User: Which surface does this antibody Fv cover on its target, a gamma-butyrobetaine hydroxylase-like N-terminal domain-containing protein from Planctomycetota?

Target: MNTNTPKVITKSDPARISIAWADGQSSSYSAAELRRICPCAHCVDELTGRKLLDPKTVPQDLLHRQVRLVGRYALRIEFSDGHQTGLYQFDFLRSHAPVDSAPTSGGTSQDQ

Starting Fv: VH: QVQLVQSGAEVKKPGASVKVSCKASGYTFTDYAMHWVRQAPGQGLEYMGWILTNSDRTNYAQKFQGRVTMTRDTSISTVYMEVRRLRSDDTAVYYCATNQTFGQVWGQGTLVTVSS VL: DIVMTQSPSSLSASVGDRVTITCRASQNIEDDLHWYQHEPGKAPKLLIYAASHLAGGVTSRFSGSGSGTDFTLTISTLQPEDFATYYCLQGDPYSKTFGGGTKVDIK

The two are predicted to dock like this:
Amino acid sequence: MNTNTPKVITKSDPARISIAWADGQSSSYSAAELRRICPCAHCVDELTGRKLLDPKTVPQDLLHRQVRLVGRYALRIEFSDGHQTGLYQFDFLRSHAPVDSAPTSGGTSQDQ
Amino acid sequence: QVQLVQSGAEVKKPGASVKVSCKASGYTFTDYAMHWVRQAPGQGLEYMGWILTNSDRTNYAQKFQGRVTMTRDTSISTVYMEVRRLRSDDTAVYYCATNQTFGQVWGQGTLVTVSS
Amino acid sequence: DIVMTQSPSSLSASVGDRVTITCRASQNIEDDLHWYQHEPGKAPKLLIYAASHLAGGVTSRFSGSGSGTDFTLTISTLQPEDFATYYCLQGDPYSKTFGGGTKVDIK
């Protein structure tokens, strides 16, 4: 059984996408981080696995422009640089989640 | 704790400008955009736009294009929102807000009164 | 631009009532719809995000439902602190738009 099922996906910040997972964990990604790891054939050679995208070309202030759920297994993301060919499976997103801040961010409410 | 503190109330004449500040604390300022919302007396909430805090990139709602400018000063974790060519219908409480992972923090609001 | 039509614009209710507020989008917005409570003299408060998810610290008397174009906020058992104005927000960062609001007054 796959535990990498998203419960909630938020995109309220124009440069950030966050996922609450069914197992209670959460992940938060900047759009720039997601762009740098895009798995599409323009960014990664399908045959060799070599990265074709130079991550240094991705601006730090990149935005997501459109985020769409694809079936129950992936997100498709269009970025402010016009790139929209990446299909981000939830297993892929979970395995590439940035390490959250130390305990100060884990479980702490930001509602005040 | 995450906190947004706004500058105090202002009284302005039509045609003037106003610049409202919003100082952030308790989080990494450059990780989250800052949003602005206003409410005129007897009216609903009105979305104004956002600024990225790791750059000067902005997006303004169409009705505010050309009259609103947002800037930031990362050295003091502060965003500024300026409305130019004020009219009496710009009288409102102005709020800054930031989204956190699955939460929101709002400033306390700044009343701007535009009267002759 | 996406137009958010909220109804009713106002209603009167008693403590204990079930209250239902609707919001309709002029085009499909999937689940990118959020509900806010606003009391005079306070900042707005997020109640529901992504159509149906309770924000942190929000009582389970509030619930949200819907997707696409039609959305509903429900207060199951109205309490004295729930007399406020409620707004829906369409959350696309390039066209964020509030509904017109629903004022809930004590009967």

Advisor: It covers the target's strands and loop from Val8 to Ala20, plus a neighbouring stretch from Asp61 to Arg65. Numbering is sequential along each chain, not an antibody scheme. All structures and outcomes here are computed, with binding judged by a model's interface score rather than measured. The starting Fv is the reference until a mutant outscores it.

User: Light Gly56, in CDR-L2, grazes target Asp111. What does Gly56Arg do?

Advisor: Predicted affinity is lower. The mutant cannot be placed reliably, so the cause is unclear.

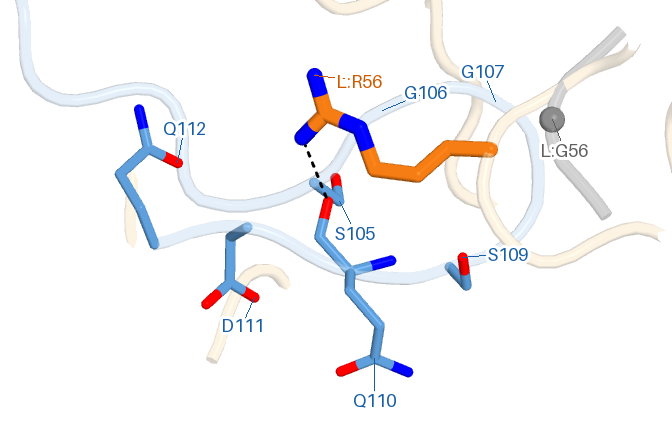
Light Gly56Arg near target Gln110 and Asp111, with the old side chain gray, the new one orange and target residues blue. Throughout, dashed lines are the polar contacts of just the one model drawn; a bond that most other predictions lack is treated as absent in the text.

User: What about heavy Ser55Asn + light Ala50Ser? The serine, in CDR-H2, hydrogen-bonds to target Asp61, and the alanine, in CDR-L2, brushes target Val8.

Advisor: This mutant scores far below the reference, with no dependable pose. Asparagine may fit poorly against Asp61, but either substitution could be responsible.

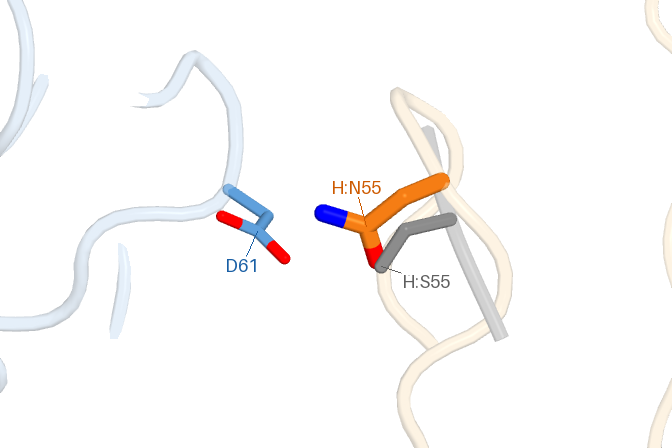
Heavy Ser55Asn beside target Asp61.

User: In CDR-H1, heavy Ala33 meets target Pro14 and hydrogen-bonds through its backbone to target Asp13. And Ala33Ile?

Advisor: It scores about level. Isoleucine rests against both residues, but the pose shifts and the hydrogen bond goes, perhaps offsetting the added packing.

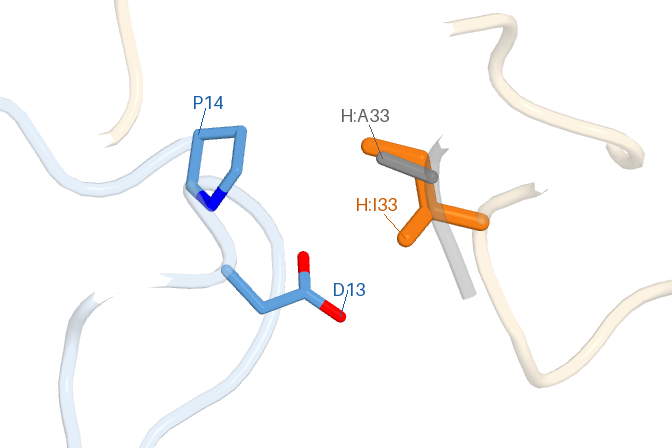
Heavy Ala33Ile with target Asp13 and Pro14.

User: How about heavy Arg57Lys + Phe102His? The arginine, in CDR-H2, touches target Leu63 and hydrogen-bonds to the target's Asp61 backbone. The phenylalanine, in CDR-H3, covers target Val8, Thr10 and Ser18 through Ala20.

Advisor: Predicted affinity hardly moves. In a shifted pose, lysine gains a salt bridge with Asp61 while histidine loses steady contact, so their effects may cancel.

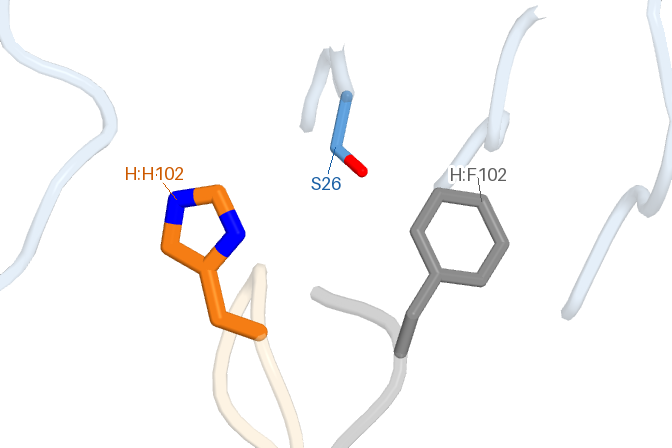
Heavy Phe102His near target Ser26, with the old binder laid onto the new pose.

User: What of heavy Asn54Ser + light His53Tyr? The asparagine, in CDR-H2, skims target Gln60 and Asp61, and the histidine, in CDR-L2, leans on target Val8.

Advisor: The pair makes a poorer predicted binder. Its placement is too uncertain to blame either substitution.

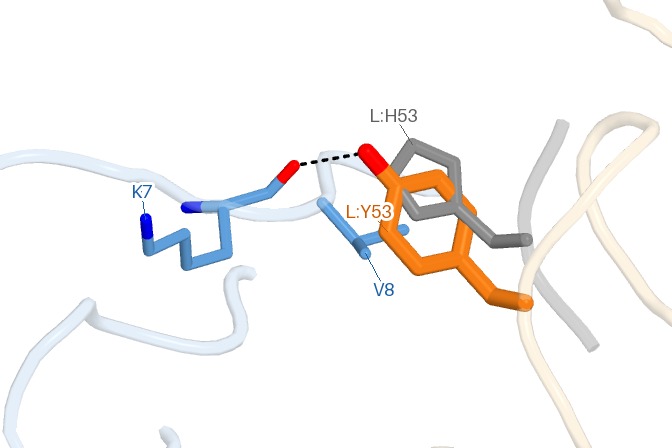
Light His53Tyr with target Lys7 and Val8.

User: In CDR-H3, heavy Gln100 has no steady contact, and heavy Thr101 grazes target Ser18 and Ser28. What does Gln100His + Thr101Gly give?

Advisor: It is superior by the score and becomes the reference. Histidine makes no lasting contact and glycine only brushes target Thr10, so contacts don't explain the gain. The loop may settle more easily.

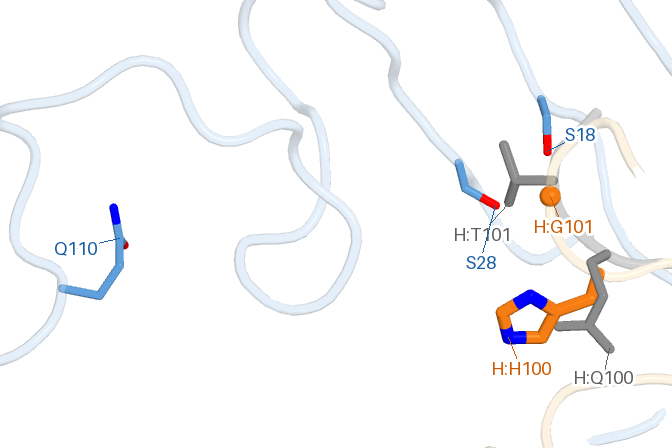
Heavy Gln100His + Thr101Gly with target Ser18, Ser28 and Gln110.

User: Next is heavy Phe102Leu + light Asp32Glu + light Pro93Gly. The phenylalanine covers target Thr10 and Ser18 through Ala20. The aspartate, in CDR-L1, touches target Lys11, and the proline, in CDR-L3, meets target Pro14.

Advisor: Predicted affinity is higher, and all three carry forward. Leucine covers the same patch, glycine gives up the Pro14 contact, and glutamate forms a salt bridge with Lys11. The longer acid's reach plausibly helps, though its share isn't isolated.

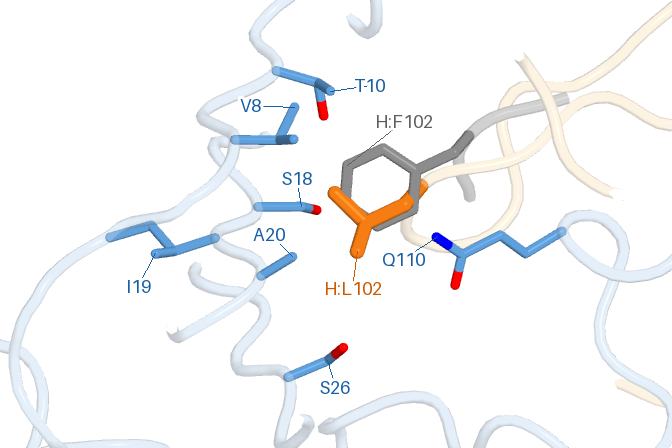
Heavy Phe102Leu against target Thr10, Ser18, Ile19 and Ala20.

User: And heavy Tyr32Asn + heavy Ser55Asn + light Gly56Tyr? The tyrosine, in CDR-H1, lies against target Arg16, the serine bonds to target Asp61, and the glycine skims target Gln110.

Advisor: This is a much poorer predicted binder, without a trustworthy pose. Ser55Asn again accompanies a large drop, making it a suspect, but removing the aromatic ring beside Arg16 or enlarging light Gly56 could also matter.

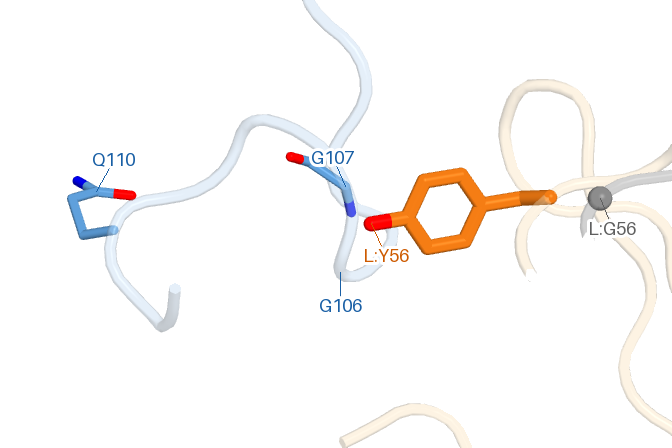
Light Gly56Tyr near target Gly106, Gly107 and Gln110.

User: What about heavy Gly101Lys + light His53Gln + light Tyr94Phe? The glycine grazes target Thr10, Ser18 and Pro103, and the histidine meets target Val8. The tyrosine, in CDR-L3, rests on target Leu63 and Arg65.

Advisor: The score is essentially unchanged. Glutamine and phenylalanine preserve the old contacts and lysine makes only glancing ones, suggesting some latitude at these positions.

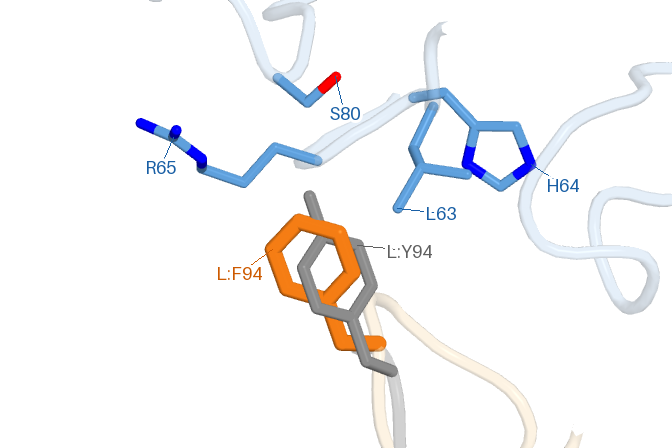
Light Tyr94Phe with target Leu63, His64 and Arg65.

User: Light Gly56 still skims target Gln110. How does Gly56Asn fare?

Advisor: It is a comparable predicted binder. Asparagine brushes target Gly106 and Gly107, while the pose shifts and light Glu30 loses a salt bridge to target Arg68. The target's tail seems to offer little grip here.

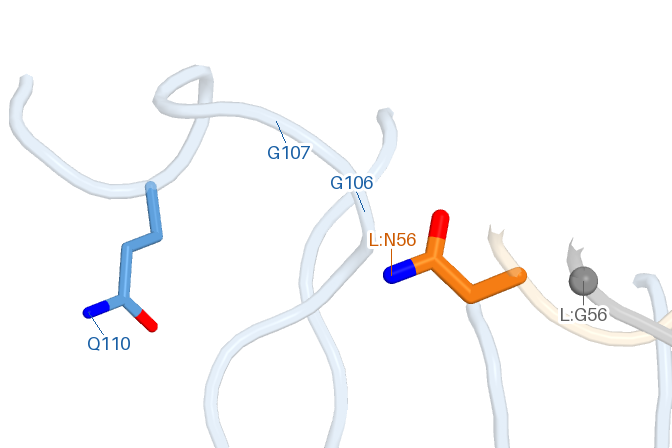
Light Gly56Asn near target Gly106, Gly107 and Gln110.

User: Consider heavy Leu52Asn + light Tyr94Val. The leucine, in CDR-H2, nestles against target Ala15, Asp61 and Leu63, and the tyrosine meets target Leu63 and Arg65.

Advisor: Predicted affinity is far lower, and no convincing pose emerges. Both substitutions remove nonpolar surface beside Leu63, a likely cause, though their effects can't be separated.

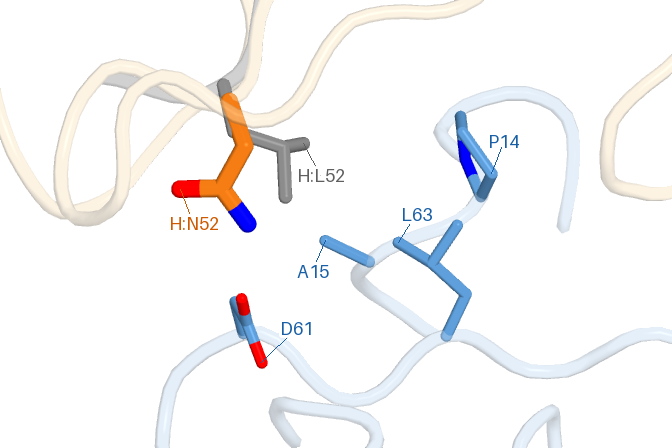
Heavy Leu52Asn with target Ala15, Asp61 and Leu63.

User: And heavy Arg57Lys alone? The arginine touches target Leu63 and bonds to the target's Asp61 backbone.

Advisor: It scores on a par with the reference. Lysine keeps both contacts and adds a salt bridge to Asp61. Water competes for surface charges, which may explain why that adds so little.

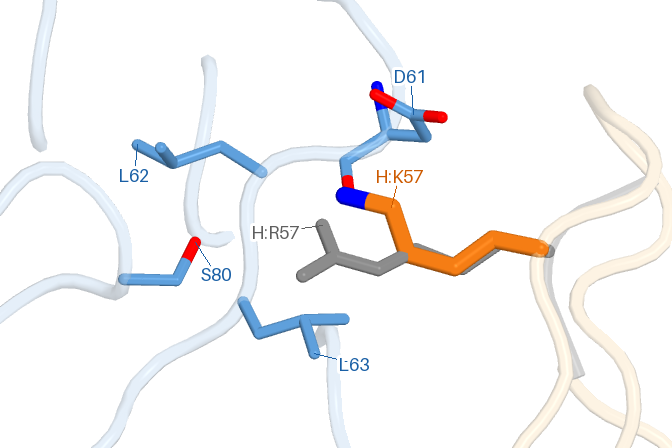
Heavy Arg57Lys with target Asp61 and Leu63.

User: What about heavy Gly101Tyr + Leu102Asn? The glycine grazes target Thr10, Ser18 and Pro103, and the leucine covers target Thr10 and Ser18 through Ala20.

Advisor: That mutant is inferior by the score. Tyrosine meets target Ala102, and asparagine leaves the strands, only skimming target Thr108 and Ser109. Lost nonpolar packing may contribute, but histidine also left this patch without a net cost, so the tyrosine may share the blame.

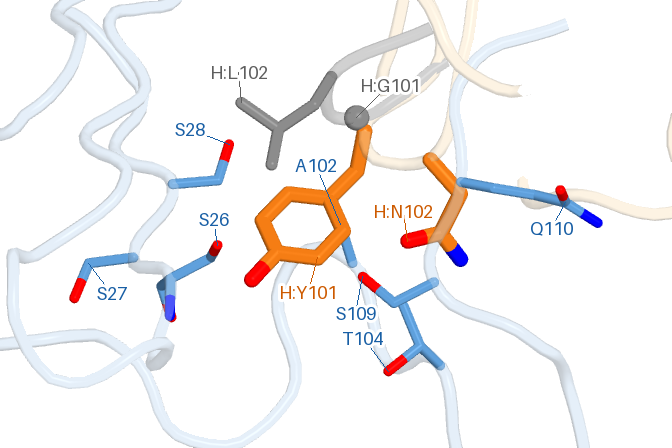
Heavy Gly101Tyr + Leu102Asn near target Ala102 and Ser109, with the old binder laid onto the new pose.

User: Heavy Leu52 sits against target Ala15, Asp61 and Leu63. What does Leu52Phe do?

Advisor: It scores below the reference. The ring touches the same residues, but heavy Asn54 loses its hydrogen bonds to target Gln60. The extra bulk probably nudges the loop, and new contacts to target Ser80 and Arg68 don't compensate.

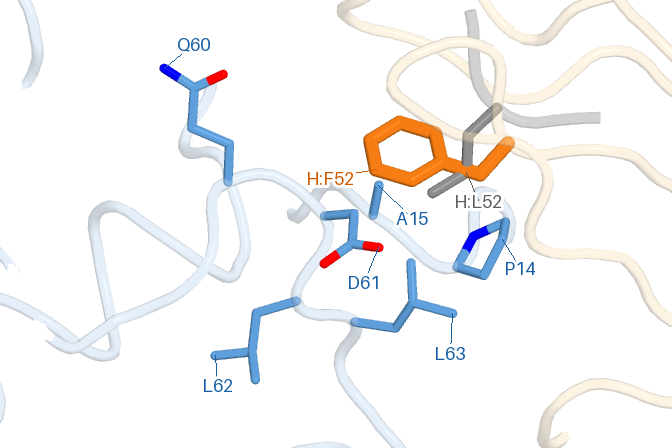
Heavy Leu52Phe with target Ala15, Gln60, Asp61 and Leu63.

User: Heavy Asn99, in CDR-H3, lightly touches target Ser12 and Asp13. And Asn99Leu?

Advisor: It is a far better predicted binder and becomes the reference. Leucine's own contacts remain faint, but the pose shifts. Light Asn28, Glu30 and Glu32 gain hydrogen bonds to target Arg68, Leu69 and Ser12 respectively, while Glu30 gives up its Arg68 salt bridge. The benefit seems indirect, through a reseated CDR-L1.

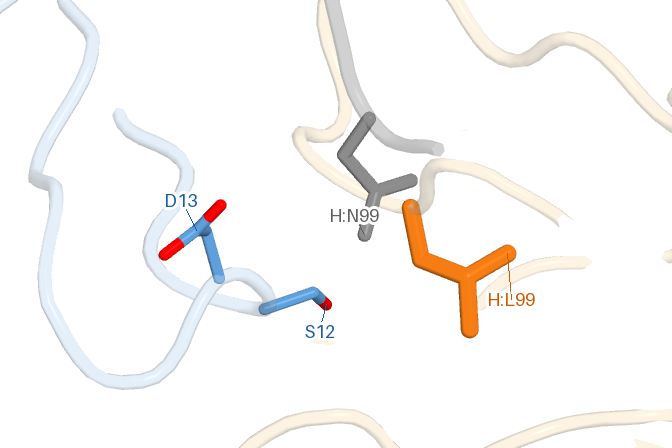
Heavy Asn99Leu with target Ser12 and Asp13.

User: Light Tyr94 still rests on target Leu63 and Arg65. How does Tyr94Phe do alone?

Advisor: Predicted affinity stays about the same. Phenylalanine keeps both contacts, so the hydroxyl appears dispensable.

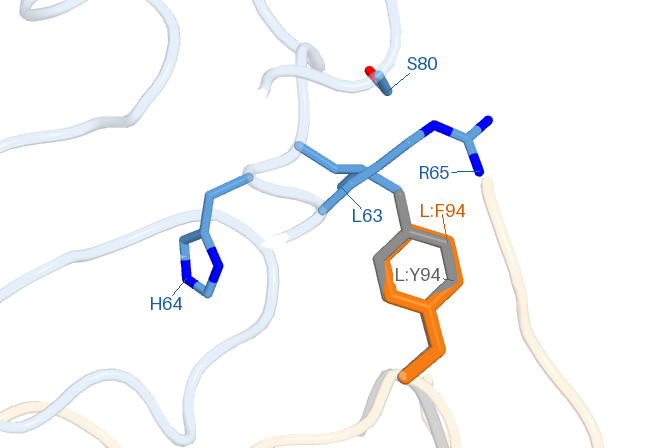
Light Tyr94Phe beside target Leu63 and Arg65.

User: Light Ala50 grazes target Val8, Ile9 and Thr10. What about Ala50Asp?

Advisor: It scores far below the reference. Aspartate forms a salt bridge with target Lys11, but the pose shifts. Light Glu30 loses its own bridge to Lys11, and the hydrogen bonds from CDR-L1 to target Arg68 and Leu69 disappear. The new acid may compete for Lys11 and disturb that network.

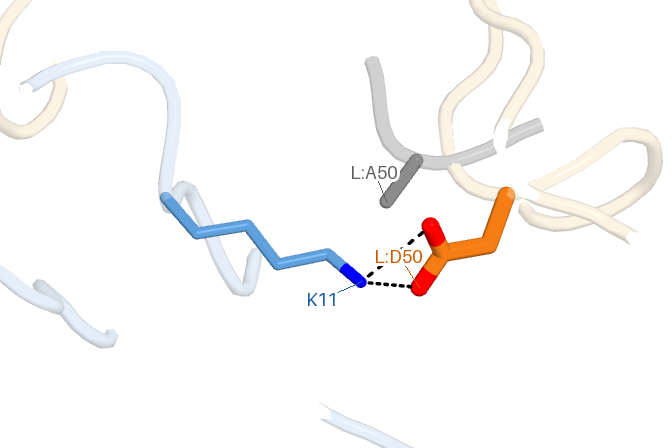
Light Ala50Asp with target Lys11, with the old binder laid onto the new pose.

User: Which design comes out best overall?

Advisor: The one carrying heavy Asn99Leu + Gln100His + Thr101Gly + Phe102Leu and light Asp32Glu + Pro93Gly. It scores far above the start, with a confidently predicted interface.

Final Fv: VH: QVQLVQSGAEVKKPGASVKVSCKASGYTFTDYAMHWVRQAPGQGLEYMGWILTNSDRTNYAQKFQGRVTMTRDTSISTVYMEVRRLRSDDTAVYYCATLHGLGQVWGQGTLVTVSS VL: DIVMTQSPSSLSASVGDRVTITCRASQNIEDELHWYQHEPGKAPKLLIYAASHLAGGVTSRFSGSGSGTDFTLTISTLQPEDFATYYCLQGDGYSKTFGGGTKVDIK

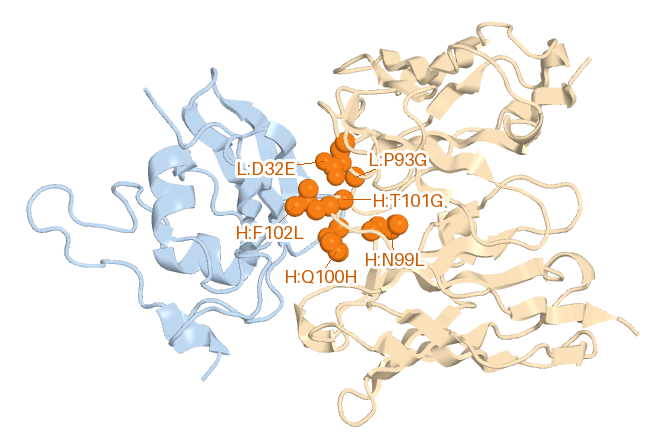
The final complex, with the target pale blue, the binder pale orange and side chains differing from the start as orange spheres.

User: What does this target want from a binder?

Advisor: The predictions favor acidic side chains at light 30, 32 and 92, arranged around target Lys11, Ser12 and Arg68. They favor nonpolar cover for target Pro14 and Leu63, from heavy Trp50, leucine at heavy 52 and an aromatic ring at light 94. Near target Asp61, the favored arrangement has serine at heavy 55 and either arginine or lysine at heavy 57. Heavy Tyr32 stays against target Arg16. In CDR-H3, leucine at heavy 99 gives the clearest single gain, and leucine at heavy 102 suits the patch at target Ser18 and Ala20.

The predictions disfavor aspartate at light 50, phenylalanine at heavy 52 and arginine at light 56. Asparagine at heavy 55 is suspect, as is stripping nonpolar cover from target Leu63. An added salt bridge is no sure gain, especially when it displaces existing bonds.